Designing a minibinder against the toxin RelE

The target is the addiction module toxin RelE, from Alphaproteobacteria.

Target sequence: MDRREIRWIGSSYKDLCAMPIEVRQTFGYALGLAQNDLPYDHAKTLTGYKPNLIEILEDDDGDTYRAVYTAHFEDRIYVLHCFKKKSTSGRNLPKRDKETIEARLTEVRRLEAAGGRAKG

Starting binder sequence: ERRRFGGYEFSPAELEAIRRELRRFNRRRARRHARNRGVAPPPDEEVDGDLSDEEVVAYYFSKEFA

Computed backbone of the complex, before any changes:
Amino acid sequence: MDRREIRWIGSSYKDLCAMPIEVRQTFGYALGLAQNDLPYDHAKTLTGYKPNLIEILEDDDGDTYRAVYTAHFEDRIYVLHCFKKKSTSGRNLPKRDKETIEARLTEVRRLEAAGGRAKG
Amino acid sequence: ERRRFGGYEFSPAELEAIRRELRRFNRRRARRHARNRGVAPPPDEEVDGDLSDEEVVAYYFSKEFA
Repeated sequence: MDRREIRWIGSSYKDLCAMPIEVRQTFGYALGLAQNDLPYDHAKTLTGYKPNLIEILEDDDGDTYRAVYTAHFEDRIYVLHCFKKKSTSGRNLPKRDKETIEARLTEVRRLEAAGGRAKG
Repeated sequence: ERRRFGGYEFSPAELEAIRRELRRFNRRRARRHARNRGVAPPPDEEVDGDLSDEEVVAYYFSKEFA
């Protein structure tokens, strides 16, 4: 059942752990489902990335929290970025968070190219 | 009749205990989502649904993140 390992990129684990408890528990469950190739009802695909990314979101006390991860790789889930998003952004990711996601996805591609068949 | 999941074994009693925890978790989540939208929460019967053993086990391991 536990088919995929979670790899936390940069400060993503620390950032998740700083979120309110209900958000943290919900994102933990969503990631657990992803580890077992099961759908989560509030997950969205972020297209335009190679590979595509999955975004989950949770509202808590007027704030919106987001986590972005890839579920493309057969053996690993990479959590790229966990952050709070102000409502003023609408459907667009804030520039700083988008840049963080892109940089960490580049790191993931490098890791997979270098060690996809060996331990990382 | 123990069940295996990714190299781990669970008894029926263990799965049922975890299933009850997951139901409570889902009920809290549904109430929070409804409150955030300003609507009445769905009845527990609609939230509980059929939870597969795979979902129950995913929840069990996810607690390590929280």

All structures and binding effects described here are computed predictions, not measurements.

The first candidate is G6S/F25A. Binder G6 lies in a loop and grazes target M1 and D2, while binder F25, in helix 1, rests against target Q25, T26 and Y29. For this variant, binding is predicted to deteriorate, so the starting design remains the incumbent, the best so far. S6 reaches target R3, but A25 makes no lasting contact, and binder R32 stops packing against target E22. Removing the large hydrophobic ring is the likelier cause, although the two swaps are not tested separately.

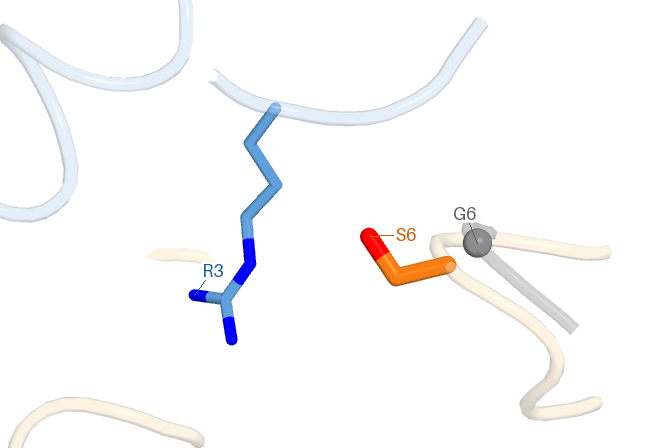
Binder swap G6S near target R3, with the old binder overlaid on the new pose, the old side chain in gray, the new one in orange and target residues in blue. Here and below, any dashes link polar atoms that lie close in one sampled model; only those that persist from model to model count as bonds in the text.

Next comes S62Q/A66N. Binder S62, in helix 3, sits against target G28, and the binder's terminal A66 lies against target Q25. Compared with the incumbent, this binder shows a predicted loss of affinity. Q62 touches both G28 and Y29 of the target, while N66 only skims I21, R24 and Q25. Glycine lets a neighboring helix come very close, so glutamine may be too long for this spot, though A66N could also contribute.

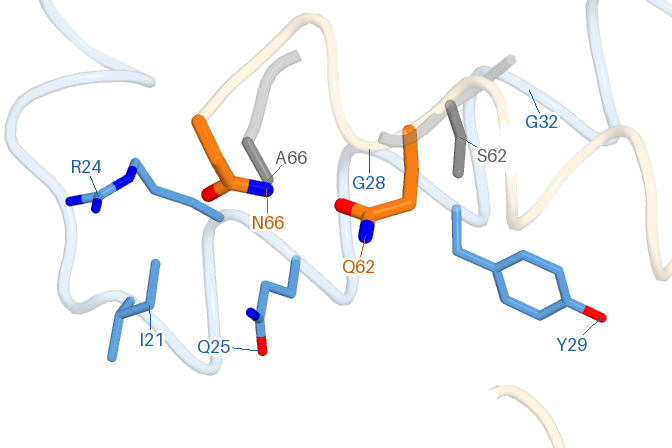
Binder swaps S62Q/A66N with target I21, R24, Q25, G28, Y29 and G32.

F25A/R29F alters successive turns of binder helix 1. F25 covers target Q25, T26 and Y29, and R29 leans on target T26 and forms a salt bridge with target D41. In this variant, modelled recognition of the target is far poorer than in the incumbent. The binder cannot be placed reliably, so there are no new contacts to interpret. Plausibly, a ring one turn along cannot make up for losing both the original packing and a charge pair.

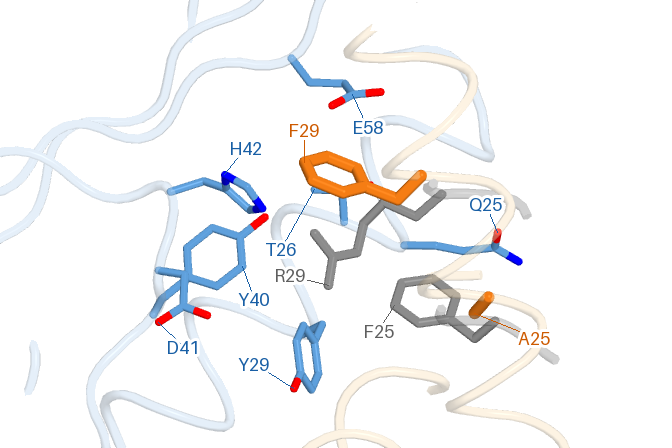
Binder swaps F25A/R29F with target Q25, T26, Y29, Y40, D41, H42 and E58.

F25M/E55R changes both of the binder's contacting helices. F25 sits on target Q25, T26 and Y29, while E55, in helix 3, only brushes target Y29, L33 and L38. All told, this variant is predicted to bind more strongly, and it becomes the incumbent. M25 keeps the same partners as the ring, and R55 lies against target L33 and hydrogen bonds to the backbone of target P39. Binder R29 moves from target T26 toward H42 and E58, while binder R32 and H33 give up some contact with that glutamate. Flexible methionine may fit the patch more easily, and arginine offers a long nonpolar stem with a hydrogen bond donor at its tip. Either swap, or both, could account for the gain.

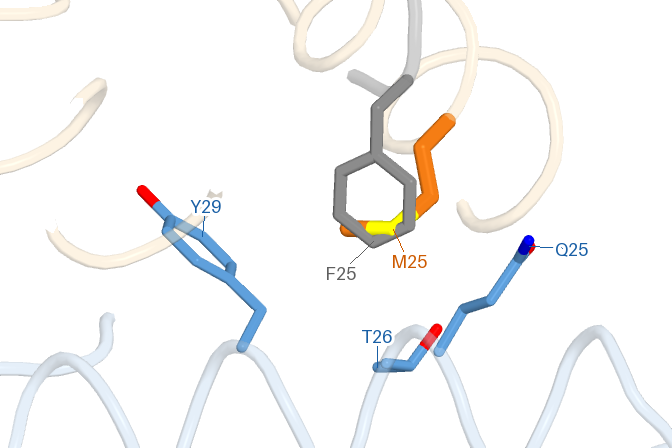
Binder swap F25M with target Q25, T26 and Y29.

R28Q replaces a binder helix 1 arginine that lies against target E22 and forms a salt bridge with it. For this variant, binding is expected to weaken. Q28 has no stable partner, and the salt bridges from binder R32 to target E22 and from binder E64 to target R3 also disappear. Glutamine is polar but neutral, which suggests that the positive charge matters here.

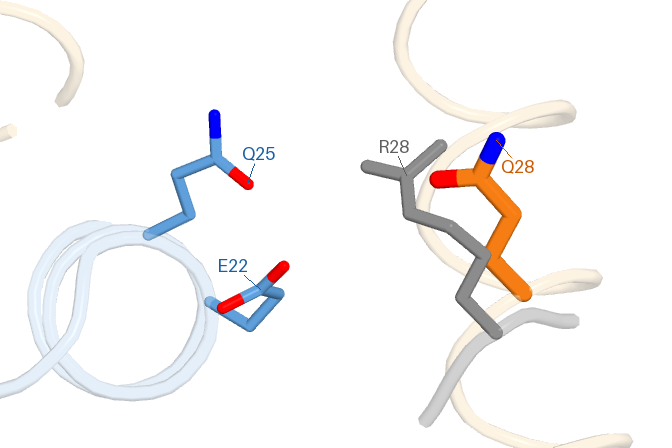
Binder swap R28Q with target E22 and Q25.

R28Y puts an aromatic ring in place of the same binder arginine, the partner of target E22. Relative to the incumbent, the binder carrying it shows a large drop in computed affinity. No dependable bound arrangement emerges. Like glutamine, tyrosine cannot supply the charge, and its rigid bulk may be an added burden.

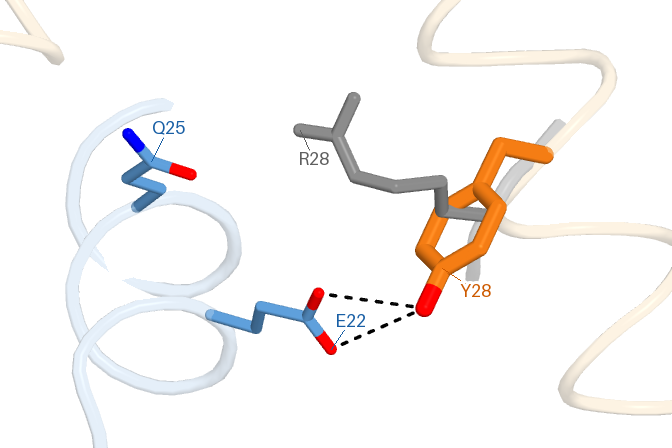
Binder swap R28Y with target E22 and Q25.

S62H/A66Q enlarges two residues at the binder's C-terminal end. In the incumbent, S62 meets target G28, and A66 lightly touches target R24, Q25 and G28. In this variant, predicted recognition of the target is much poorer. H62 spans target G28 and G32 and hydrogen bonds to Q35, and Q66 settles against target I21 and Q25. Nearby, binder F65 trades target I6 for Y13 and L16, and binder E64 loses its salt bridge to target R3. Added bulk may be unseating the end of helix 3, a reminder that new contacts can come at the expense of existing ones.

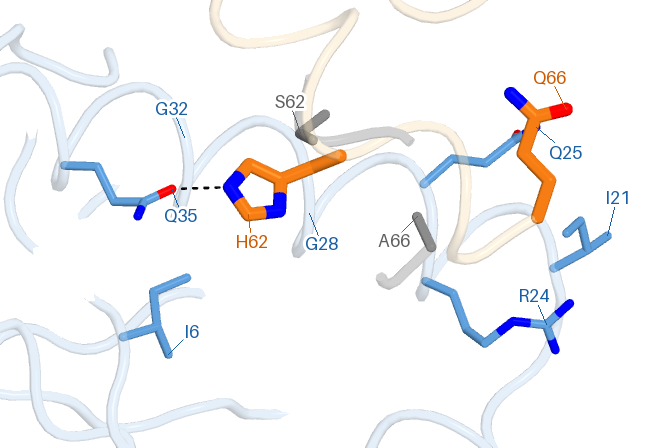
Binder swaps S62H/A66Q with target I6, I21, R24, Q25, G28, G32 and Q35.

Y8E falls in the binder's second strand, where the tyrosine makes no sustained contact with the target. Overall, this variant is modelled as binding more strongly, and it takes over as the incumbent. E8 does not engage the target either, but binder A58 now meets target G32, and binder F65 gains a backbone hydrogen bond to target Y13. The effect seems indirect, perhaps through the binder's fold or overall charge, and the local contacts do not explain it.

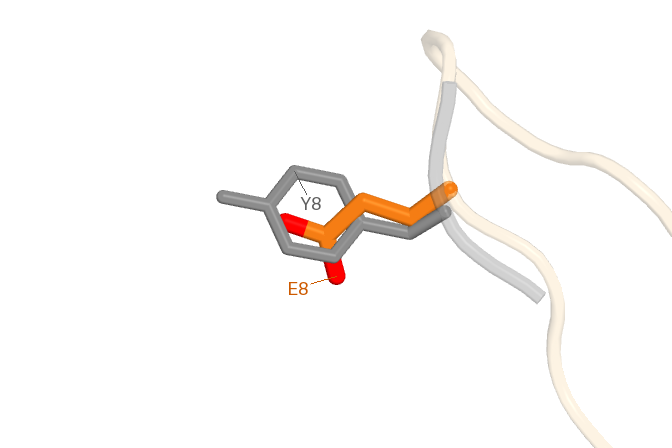
Binder swap Y8E, with no target residue near enough to be drawn.

N36S/E45A shortens two binder side chains. N36, in helix 1, is only just in reach of target D59 and D60, and E45, in helix 2, has no regular target partner. For this variant, predicted binding improves, and both swaps are carried forward. S36 tucks against target D59 and hydrogen bonds to it, while A45 stays out of contact. Binder R29 regains target T26 and loses a hydrogen bond to target Y40. A short hydroxyl side chain may suit the distance to the aspartate, but alanine might also help by stabilizing helix 2.

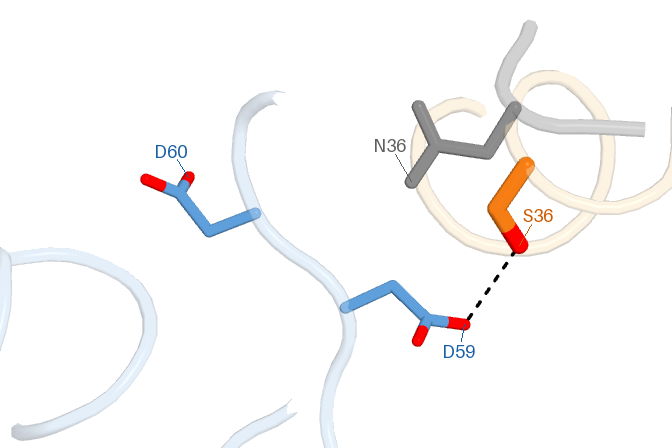
Binder swap N36S with target D59 and D60.

R29Q changes a binder arginine that now lies against target T26, H42 and E58 and forms a salt bridge with E58. In comparison to the incumbent, this binder shows a steep predicted loss of affinity. Q29 merely grazes target T26, the binder shifts on the target, and binder F65 loses both its packing against target L31 and its hydrogen bond to target Y13. The arginine's reach and charge appear to help position the whole binder.

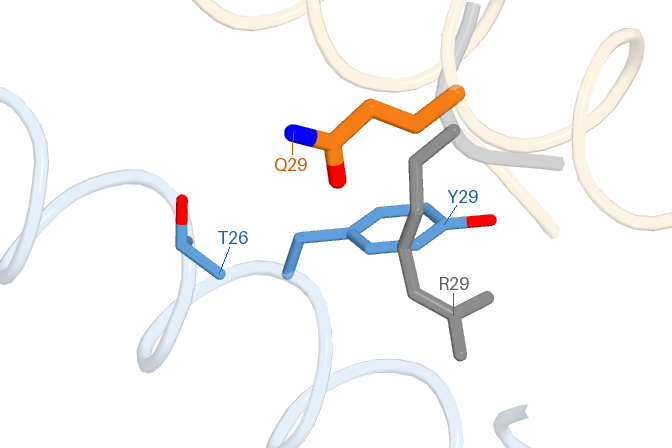
Binder swap R29Q with target T26 and Y29, the old binder overlaid on the new pose.

M25F/S36N restores two of the binder's starting residues. M25 covers target Q25, T26 and Y29, and S36 hydrogen bonds to target D59. In this variant, computed recognition of the target falls far below the incumbent's. F25 touches the same residues as methionine, but N36 hardly reaches D59. Binder R29 leaves target H42 and E58 for Y40, losing its salt bridge, while binder H33 picks up E58. This partly reverses the rearrangement seen with F25M/E55R, so position 25 may influence where binder R29 settles. The cost cannot be divided between the two swaps, however.

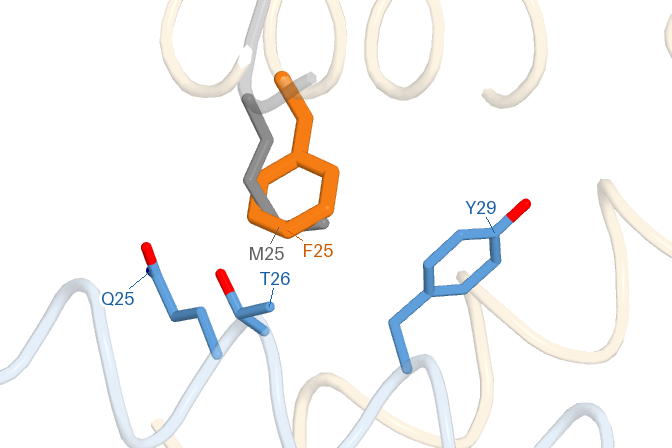
Binder swap M25F with target Q25, T26 and Y29.

E54S trims a glutamate in binder helix 3 that makes only glancing contact with target L38. On the whole, this variant is predicted to bind much more weakly. S54 has the same marginal contact, and binder R29 comes away from target T26. These small changes do not explain so large an effect. The glutamate might support the helix or balance the binder's many positive charges.

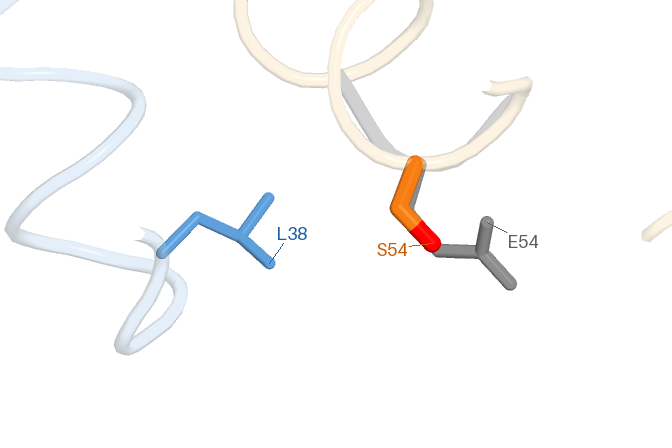
Binder swap E54S with target L38.

S62I places a branched hydrophobic side chain where binder S62 meets target G28. For this variant, modelled binding deteriorates sharply. I62 spreads across target Q25, G28 and Y29. Binder F65 loses target I6 and L31, and now leans on target Y13 instead of hydrogen bonding to it. This lone swap points the same way as the paired glutamine and histidine candidates: position 62 probably needs to stay small for helix 3 to lie close to the target.

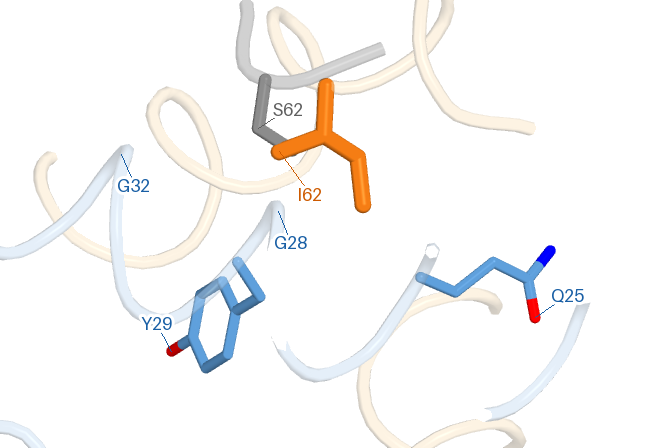
Binder swap S62I with target Q25, G28, Y29 and G32.

R28E/E64I reverses one binder charge and removes another. R28 pairs with target E22, while E64, in helix 3, now scarcely touches target R3. Set against the incumbent, this binder shows a large loss of expected affinity, and its position on the target is uncertain. Repulsion between binder E28 and target E22 is a likely cause, in line with the other swaps at position 28, though E64I may share the blame.

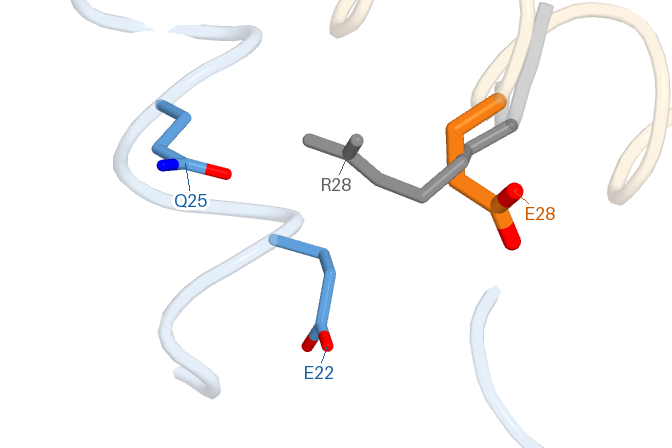
Binder swap R28E with target E22 and Q25.

R29P substitutes proline for the binder arginine that contacts target T26, H42 and E58. In this variant, predicted recognition is far poorer than in the incumbent, and no trustworthy complex is obtained. Like glutamine and phenylalanine at this position, proline cannot form a salt bridge. It also lacks a backbone amide hydrogen and probably distorts helix 1.

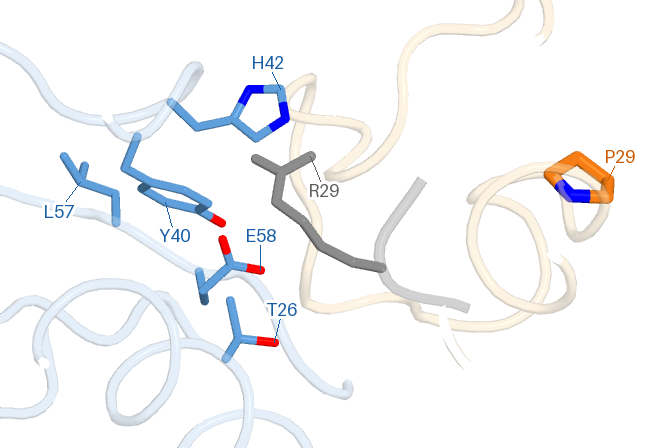
Binder swap R29P, overlaid on the earlier design's pose, with target T26, Y40, H42, L57 and E58.

S36R/Y59V lengthens one binder side chain and shortens another. S36 hydrogen bonds to target D59, and Y59, in helix 3, rests against target Y29. All told, this variant is computed to bind far more weakly, and its placement is too uncertain to assign contacts. Valine gives up the aromatic surface and is less at home in a helix, while arginine may be too large beside the aspartate despite its complementary charge. Either could be responsible.

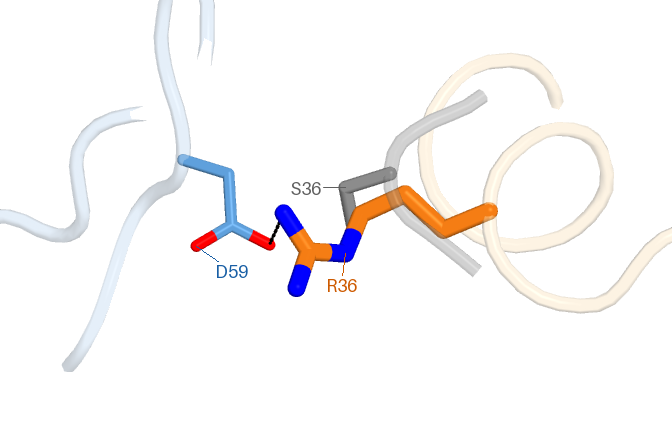
Binder swap S36R with target D59.

The best design overall is the incumbent established by N36S/E45A. It carries Y8E/F25M/N36S/E45A/E55R, is predicted to bind far better than the starting design, and has a confidently modelled interface.

Final binder sequence: ERRRFGGEEFSPAELEAIRRELRRMNRRRARRHARSRGVAPPPDAEVDGDLSDERVVAYYFSKEFA

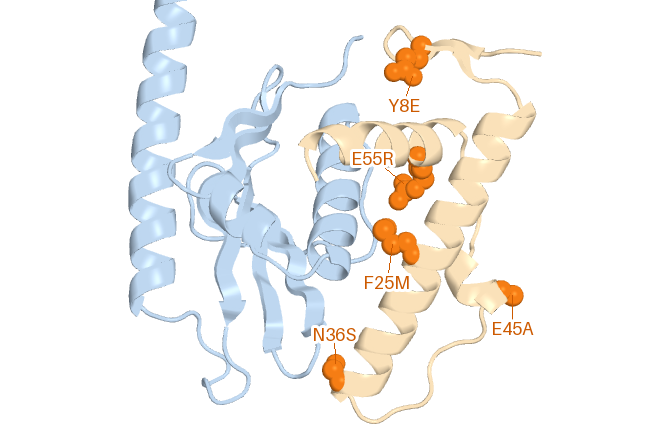
The whole final complex, with the target in pale blue, the binder in pale orange and the side chains that differ from the start as orange spheres.

The predictions favor a binder that meets the target's acidic residues with arginines along helix 1. Binder R28 pairs with target E22, R29 with target E58, R32 with both, and R37 with target D59. The evidence is strongest for binder positions 28 and 29, where even glutamine lowers predicted affinity. On the same helix, the favored design has a flexible hydrophobic methionine at 25, over target Q25, T26 and Y29, and a small hydrogen-bonding serine at 36, beside target D59, although neither is tested alone.

Binder helix 3 supplies close packing. Small residues at 58 and 62 face target G32 and G28, binder Y59 joins binder L22 against target Y29, and binder F65 sits among target I6, W8, G28 and L31. An arginine at binder position 55, introduced together with M25, reaches target L33 and the backbone of P39. The predictions also favor glutamate at binder positions 8 and 54, despite little or no target contact. They argue against removing the positive charge at binder position 28 or 29, enlarging 62 or putting proline within helix 1, and, less certainly, against shrinking the hydrophobic side chains at 25 and 59.